Mutations at the interface between a minibinder and ribosomal protein uL30

The target was the archaeal large ribosomal subunit protein uL30: MPTVAVVRVRGHSRINHKVVETMEMLRLFRPNHCVLLPVNDCNKGMLQMVKDFVTWGEVSHETIARLLFHRGEVVGGDRLTDAFVKENSTYTSILSLAKAVEKGEAKLSDVKGLKPVLRMHPPRTGYKGAKLQFANGGALGYRGAAMETLVDKMLPKSQEAK

The starting minibinder was: RKLLSENENADEIIWEAYDFIYKVVDERILDENAFEYFLDEFEEKYGVRFTDEEIQEFRDFFAMQRADALFYEAYKNR

Structure prediction before any mutation:
């Protein structure tokens, strides 16, 4: 079962009450927050409800591992580490957790004390067309494999990607 | 204090600035001067000086984070 990263692009405005409730269920309370979501029928419906405020697409376990390594936060404010994962879950490392999340076999809540929402930095070049759908050249909605590129722009530059 | 563009670690400093903004919003959501607190503390701690353009980008990010945090608090309590 594929997993998508979902990033909230737009802040609050005059928002439909059902959209607000869906954002709460997804835990997308602030712009640039990111969640990892398995693709099932319920989640597809929620994404359609919020499509004018978020963007999403499939991400590999390598990207999930980068997200967890760079943006993972534990209660108390510390960064996520491999040791924390090993001590607070059945997984031995951030990478092994990321592989299980990719398959839909694990959730971030399976690690005791790990915050389920990833607080991202803005993408390095900003969002282009923050009120337009991705299909129309904007930032919103489903972007498929292009989600990897957006996530990369929201993470520290890779030593190998230079 | 040096301009950020003159610092060889500029990308890392920007990275840390956004993390510090998240912390300031979390800890000082009702403080009208929270953004100024961020700016003063961060520039002093890292010995950098931001341009007006950089300050505006940080201010926009801070304002968006704070506005949504306050909105959801009010919404929960309605």
């Amino acid at each position: 079962m594929p997993t998508v990263a979902v990033v909230r692009v737009r802040g609050h405005s005059r928002i439909n009450h059902k959209v607000v409730e869906t954002m709460e269920m997804l835990r997308l309370f602030r712009p640039n927050h990111c969640v990892l979501l398995p693709v099932n029928d319920c989640n597809k419906g929620m994404l359609q409800m919020v499509k004018d405020f978020v963007t999403w697409g499939e991400v590999s376990h390598e990207t999930i591992a980068r997200l967890l390594f760079h943006r993972g936060e534990v209660v108390g404010g510390d960064r996520l580490t491999d040791a924390f994962v090993k001590e607070n879950s059945t997984y031995t490392s951030i990478l092994s957790l990321a592989k299980a999340v990719e398959k839909g076999e694990a959730k971030l809540s399976d690690v005791k004390g790990l915050k389920p929402v990833l607080r991202m930095h803005p993408p390095r070049t900003g969002y282009k067309g923050a009120k337009l759908q991705f299909a129309n050249g904007g930032a919103l909605g489903y972007r498929g494999a292009a989600m990897e590129t957006l996530v990369d722009k929201m993470l520290p530059k890779s030593q190998e990607a230079k | 204090r040096k301009l950020l563009s003159e610092n060889e670690n500029a990308d890392e400093i920007i990275w840390e600035a956004y993390d510090f903004i998240y912390k300031v919003v979390d800890e000082r959501i009702l403080d009208e001067n929270a953004f100024e607190y961020f700016l003063d503390e961060f520039e002093e701690k890292y010995g950098v000086r931001f341009t007006d353009e950089e300050i505006q980008e940080f201010r926009d990010f801070f304002a968006m984070q704070r506005a949504d945090a306050l909105f959801y608090e009010a919404y929960k309590n309605r």

All structures and outcomes described here were computed from models of the binding interface rather than measured.

The first mutant of the binder was Asp68Asn/Phe71Glu/Tyr72Arg, in helix 3. In the starting design, the initial reference, Asp68 formed a salt bridge with target Arg8 and hydrogen-bonded to His12, Phe71 lay against target His12 and Val20, and Tyr72 against target Glu24 and Phe29. The mutations yielded a far looser predicted binder. No reliable complex emerged, perhaps because a charge pair and aromatic packing were removed together.

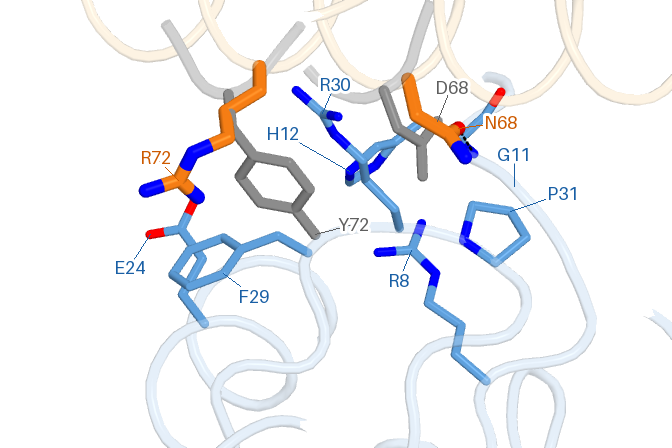
Asp68Asn and Tyr72Arg near target Arg8, His12 and Glu24, with old side chains gray, new ones orange and target residues blue. Throughout, dashed lines are the polar contacts of just the one model drawn; a bond that most other predictions lack is treated as absent in the text.

Asp19Gln/Tyr22Trp/Asp68Ser changed Asp68 along with two residues of helix 1: Asp19, paired with target Arg71, and Tyr22, resting on target Arg119 and Met120. In predicted binding, this was a large step backward. The binder could not be placed with confidence, possibly because it had lost acids facing target arginines.

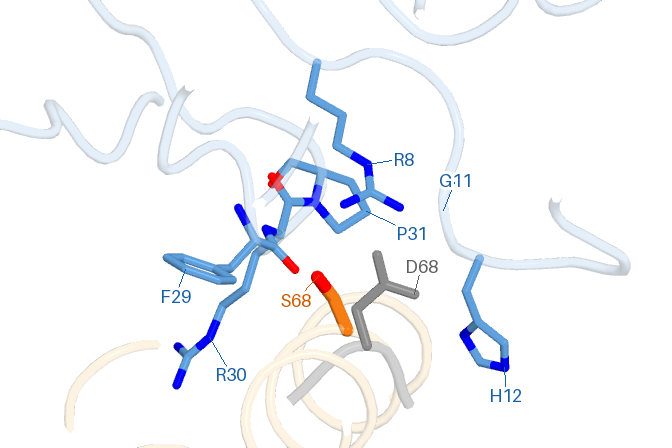
Asp68Ser near target Arg8, His12 and Arg30.

Trp15Asp/Phe61Glu/Gln65Glu/Tyr72Leu replaced residues that touched, respectively, target Arg71 and His121, Asn32 and Pro122, Arg30 and Pro31, and Glu24 and Phe29. Computed affinity came out far behind the reference. With no dependable model of the complex, the loss could not be assigned to any one mutation.

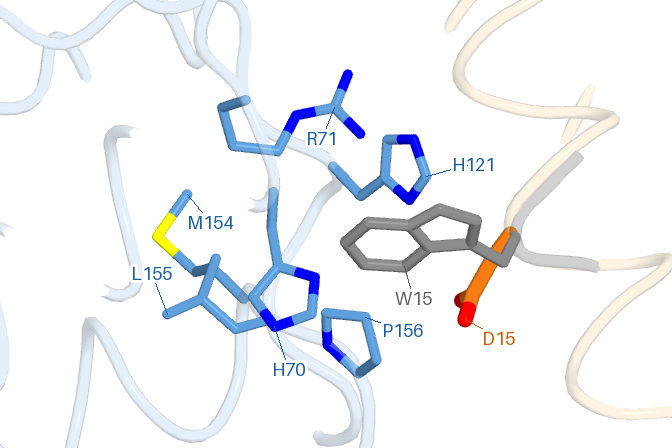
Trp15Asp near target Arg71, His121 and Pro156.

Tyr22Phe/Phe61Gln/Tyr72Met removed the hydroxyl of Tyr22, which hydrogen-bonded to the backbone of target Met120, and the rings lying on target Pro122 and Phe29. The result was a looser predicted binder. Its placement was uncertain, and either the missing hydrogen bond or reduced packing could have contributed.

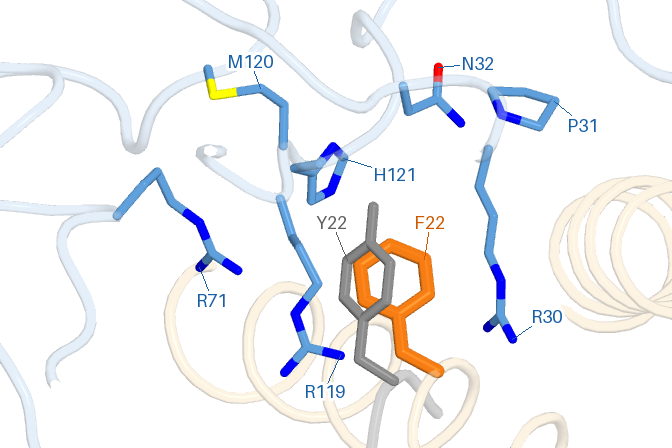
Tyr22Phe near target Arg119 and Met120.

In Trp15Asp/Ala63Asp/Phe71Ala, the tryptophan had covered target Arg71, His121, Leu155 and Pro156, Ala63 had no stable contact, and Phe71 had met target His12 and Val20. In modelled binding, this was a large improvement, and the mutant became the reference. Asp15 formed a salt bridge with target Arg71 and hydrogen bonds to His70 and His121, while Ala71 only grazed target His12. Binder Glu16 gained a salt bridge to target Arg79, although those from binder Asp11 to target Lys157 and from binder Asp26 to target Arg119 disappeared. A small carboxylate plausibly suited this basic, polar patch better than an indole. Trp15Asp was never tested alone, however, and had fared badly in other company.

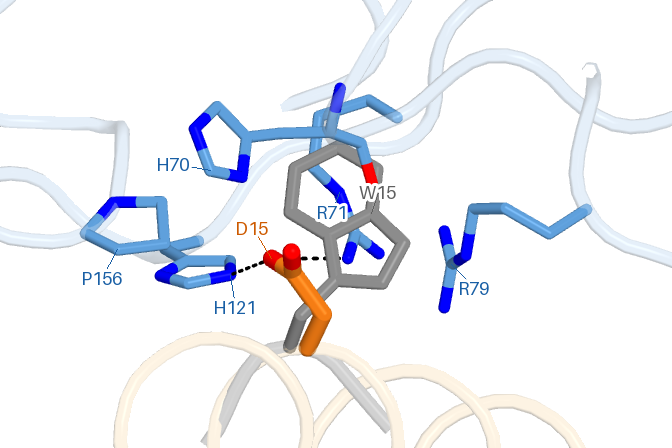
Trp15Asp near target His70, Arg71 and His121.

Ala10Pro/Val25Ala/Ile29Met altered peripheral positions, of which only Val25 brushed the target, at Arg30. Predicted affinity came out ahead, and this mutant was carried forward as the reference. None of the new residues held a steady contact. Binder Ala71 settled against target His12 while binder Met64 left target Pro31, small shifts that did not explain the gain.

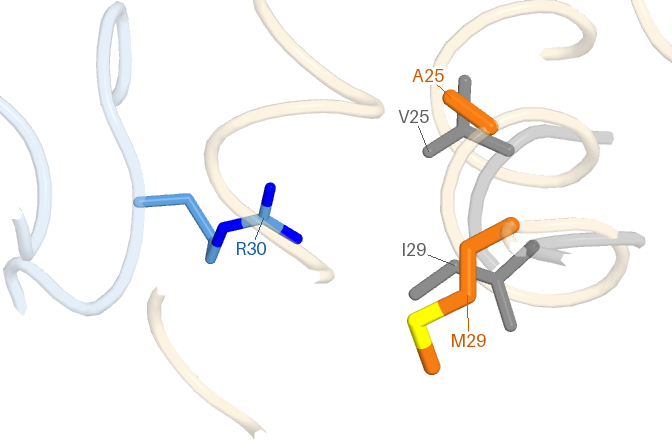
Val25Ala and Ile29Met with target Arg30.

Asn7Phe/Asn33Gly/Ala34Gly changed a loop residue and two in helix 2, all without stable target contacts. It yielded a looser binder in the predictions. The new residues stayed off the interface, although binder Met29 reached target Arg30. Adjacent glycines may have destabilized the helix.

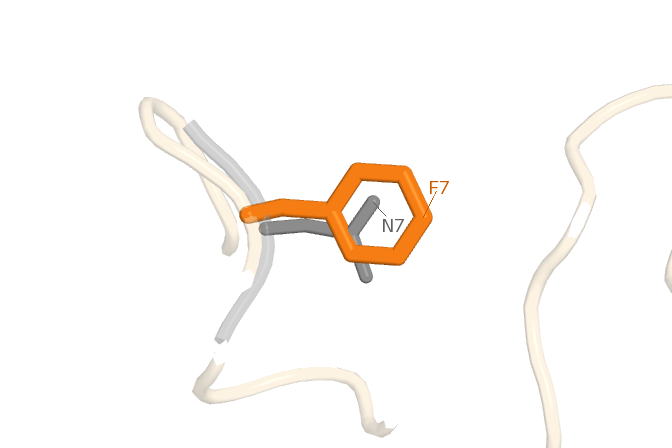
Asn7Phe, with no target residue close enough to be drawn.

Tyr18Arg/Asp19Asn/Gln65Arg/Tyr75Met replaced a ring on target His121 and Pro122, an acid paired with target Arg71 and Arg79, a residue whose backbone bonded to target Arg30, and a ring on target His17 and Val20. Predicted binding took a large step backward. No convincing complex formed, plausibly because added positive charge faced an arginine-rich surface.

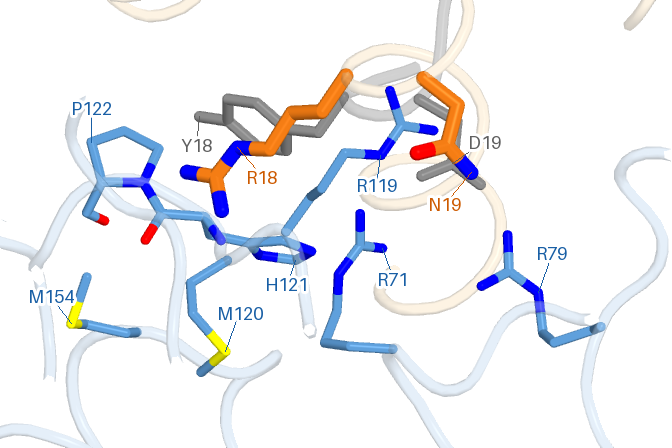
Asp19Asn and Tyr18Arg near target Arg71, Arg79 and His121.

Asn7Phe/Glu12Lys/Ala34Gly involved only residues lacking steady target contacts. Its computed affinity came out about even, and the reference was kept. Binder Met64 regained target Pro31, while binder Gln65 lost its bond to target Arg30. The comparison suggested that Asn33Gly, alone or beside a second glycine, lay behind the earlier decline with Asn7Phe and Ala34Gly.

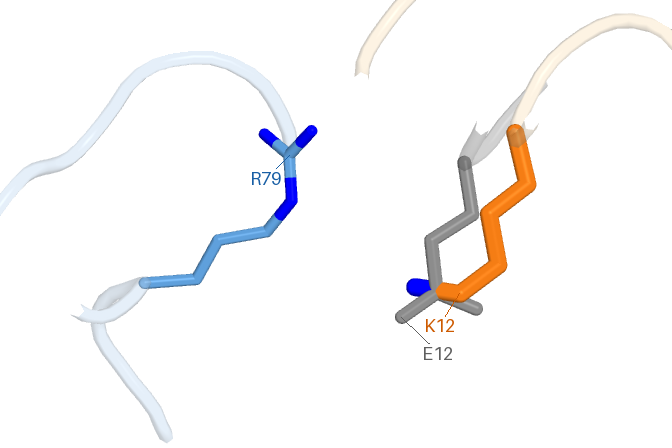
Glu12Lys with target Arg79.

Asp15Tyr/Tyr18Asp/Tyr72Phe exchanged the acid bonded to target His70, Arg71 and His121 with the ring on target His121 and Pro122, and trimmed a tyrosine now on target His12. It gave a far looser predicted binder. Tyr15 leaned on target Arg71, Asp18 bonded to target His121 and Phe72 kept its partner, but the binder shifted and its Glu16 and Asp19 lost their salt bridges. The placement of acid and ring apparently mattered even at unchanged net charge.

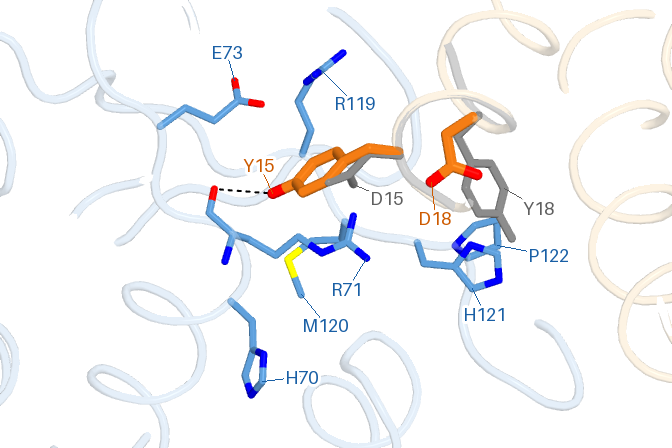
Asp15Tyr and Tyr18Asp near target Arg71, His121 and Pro122.

Asn7Phe/Glu12Lys/Arg28Gly replaced residues with no lasting hold on the target. In predicted binding, it was neither a gain nor a loss, and the reference stood. The new residues made no steady contacts either. The salt bridge from binder Glu16 to target Arg79 vanished, suggesting that it was dispensable.

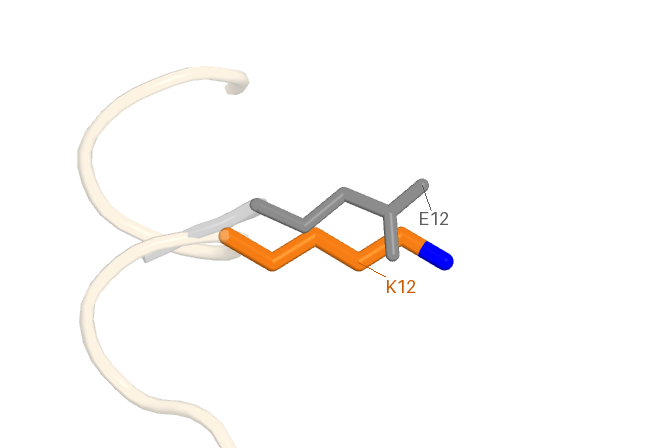
Glu12Lys, with no target residue within drawing range.

Asp15Lys/Tyr18Asp/Met64Arg/Tyr75Phe altered the acid at target Arg71, the ring on target Pro122, a methionine skimming target Asn32, and the tyrosine hydrogen-bonded to target His17. Modelled affinity came out far behind. The binding geometry was unresolved, with repulsion between binder Lys15 and target Arg71 one plausible cause.

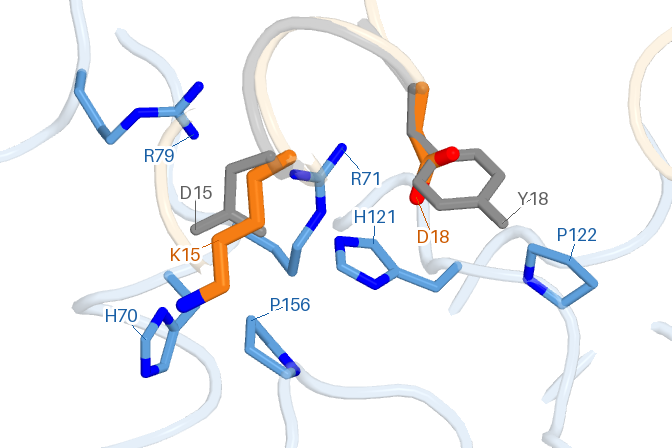
Asp15Lys and Tyr18Asp near target His70, Arg71 and His121.

In Glu12Lys/Arg28Gly/Asp40Asn/Gln65Tyr, only Gln65 had engaged the target, through a backbone hydrogen bond to Arg30. The mutations yielded a tighter predicted binder, which became the reference. Tyr65 kept that bond, lay against target Arg30 and Pro31, and hydrogen-bonded to the Pro31 backbone. Binder Met64 also returned to that proline, while binder Glu16 lost its salt bridge and Asp68 its packing against target His12. The ring's broader contact was the likeliest source of the gain, though it was not isolated.

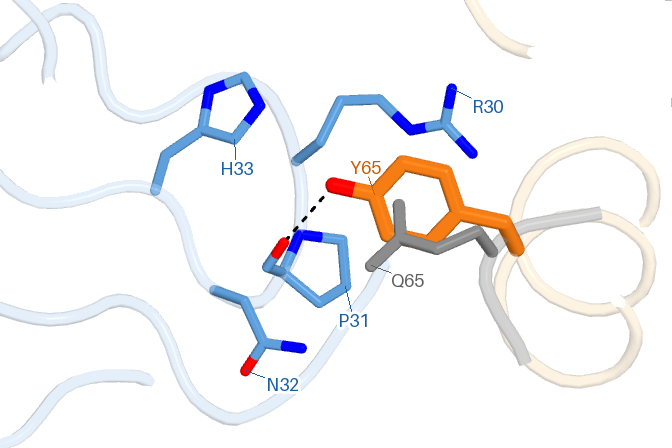
Gln65Tyr near target Arg30 and Pro31.

Asp26Asn/Tyr65Arg/Ala71Gly/Tyr75Arg changed the partners of, respectively, target Arg119, Arg30 and Pro31, His12, and the patch of Ile15, His17 and Val20. Computed binding fell far back from the reference. No trustworthy complex was obtained, and trading rings for arginines while removing an acid probably suited the basic surface poorly.

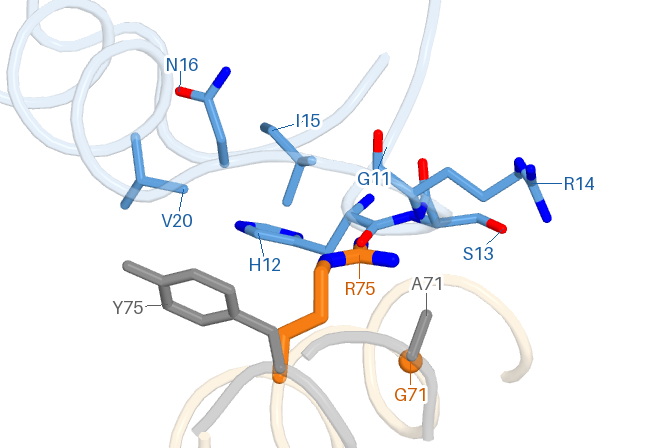
Tyr75Arg and Ala71Gly near target His12, Ile15 and Val20.

Asp19Asn/Tyr22Asn/Ala71Gln put amides in place of the acid bridging target Arg71 and Arg79, the ring on target Arg119 and Met120, and the methyl against target His12. Predicted affinity came out far behind. The binder found no definite position, perhaps because asparagine could supply neither the charge nor the broad packing surface.

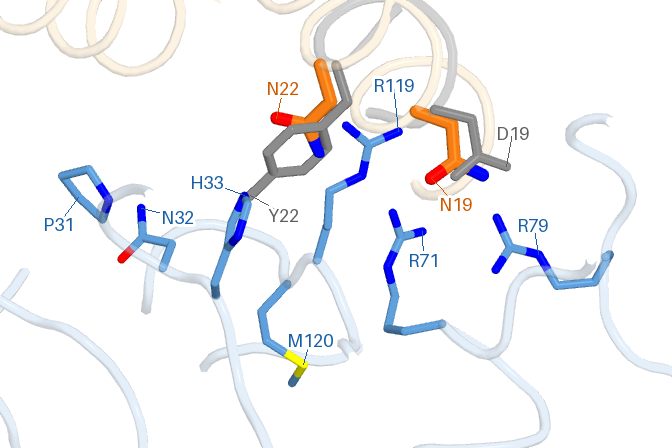
Tyr22Asn and Asp19Asn near target Arg71, Arg79 and Met120.

Ala69Gly/Tyr72Asn/Tyr75His altered an alanine grazing target Arg30 and the tyrosines on target His12 and on Ile15, His17 and Val20. It produced a much looser binder in the model. Contacts could not be assigned reliably, but smaller side chains and a more flexible helix 3 may both have contributed.

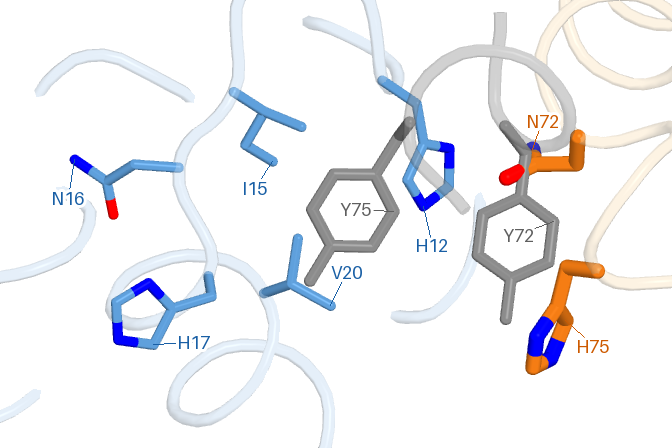
Tyr75His and Tyr72Asn near target His12, His17 and Val20.

Ile14Val/Phe61Asp/Arg78Asn replaced residues touching target His121, Pro122 and the Ile15 backbone, respectively. In expected binding, it was a large step backward. The complex was poorly defined, and setting a carboxylate against the nonpolar proline ring was one possible reason.

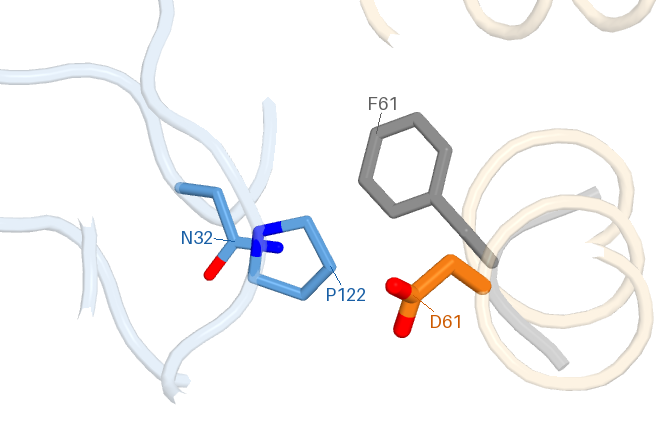
Phe61Asp near target Asn32 and Pro122.

Tyr22Gln/Ala25Met/Ala71Arg changed the ring on target Arg119 and Met120 and the alanines beside target Arg30 and His12. Computed affinity came out far behind the reference. No clear arrangement emerged. Loss of the ring may have mattered, as may crowding by the longer side chains.

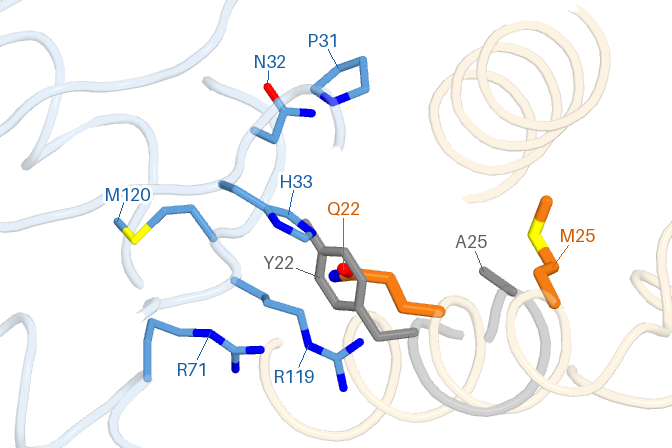
Tyr22Gln and Ala25Met near target Asn32, Arg119 and Met120.

Ala25Val/Tyr65Gln/Tyr75Trp restored two starting residues beside target Arg30 and enlarged the ring on target Ile15, His17 and Val20. It yielded a looser predicted binder. Val25 scarcely reached target Arg30, and Trp75 kept the tyrosine's partners while bonding to the target Ile15 backbone. Gln65 bonded to the target Pro31 backbone but lost the packing there, consistent with a contribution from Tyr65 without proving it.

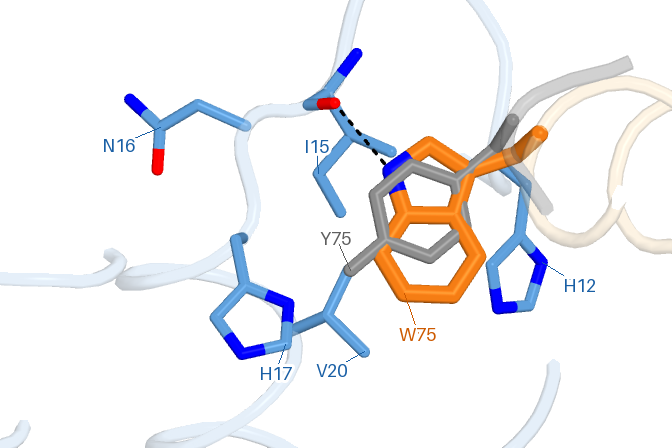
Tyr75Trp near target Ile15, His17 and Val20.

The best design overall, predicted to bind far better than the start, combined Trp15Asp/Ala63Asp/Phe71Ala, Ala10Pro/Val25Ala/Ile29Met and Glu12Lys/Arg28Gly/Asp40Asn/Gln65Tyr.

Its sequence was: RKLLSENENPDKIIDEAYDFIYKVADEGMLDENAFEYFLNEFEEKYGVRFTDEEIQEFRDFFDMYRADALAYEAYKNR

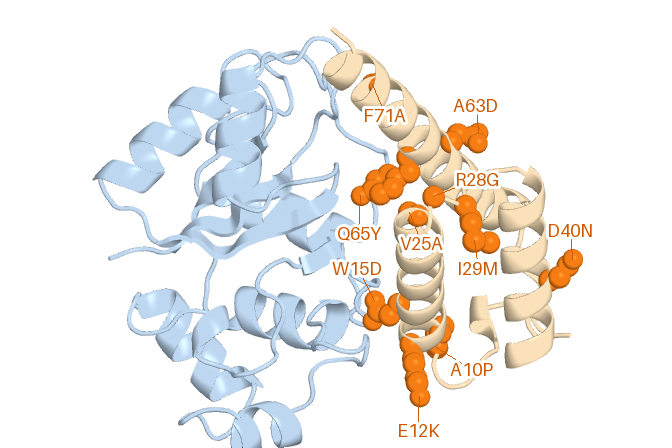
The whole final complex, with the target pale blue, the binder pale orange and side chains differing from the start as orange spheres.

The predictions favored a binder that met this target's arginines with acids and its nonpolar patches with rings, although mutations always came in groups and individual roles remained inferences. On helix 1, they favored Asp15 at target His70, Arg71 and His121, Asp19 at target Arg71 and Arg79, and Asp26 at target Arg119. Between these acids, Tyr18 covered target His121 and Pro122, and Tyr22 offered both packing and a hydrogen bond to target Met120.

On helix 3, the predictions favored Phe61 on target Pro122, Met64 and Tyr65 around target Pro31, Asp68 at target His12 and Arg30, a small Ala71 and aromatic Tyr72 at target His12, and Tyr75 on target Ile15, His17 and Val20. They disfavored combinations that put lysine or arginine on the binding face, neutralized its aspartates, replaced these rings with polar side chains, or set consecutive glycines in a helix.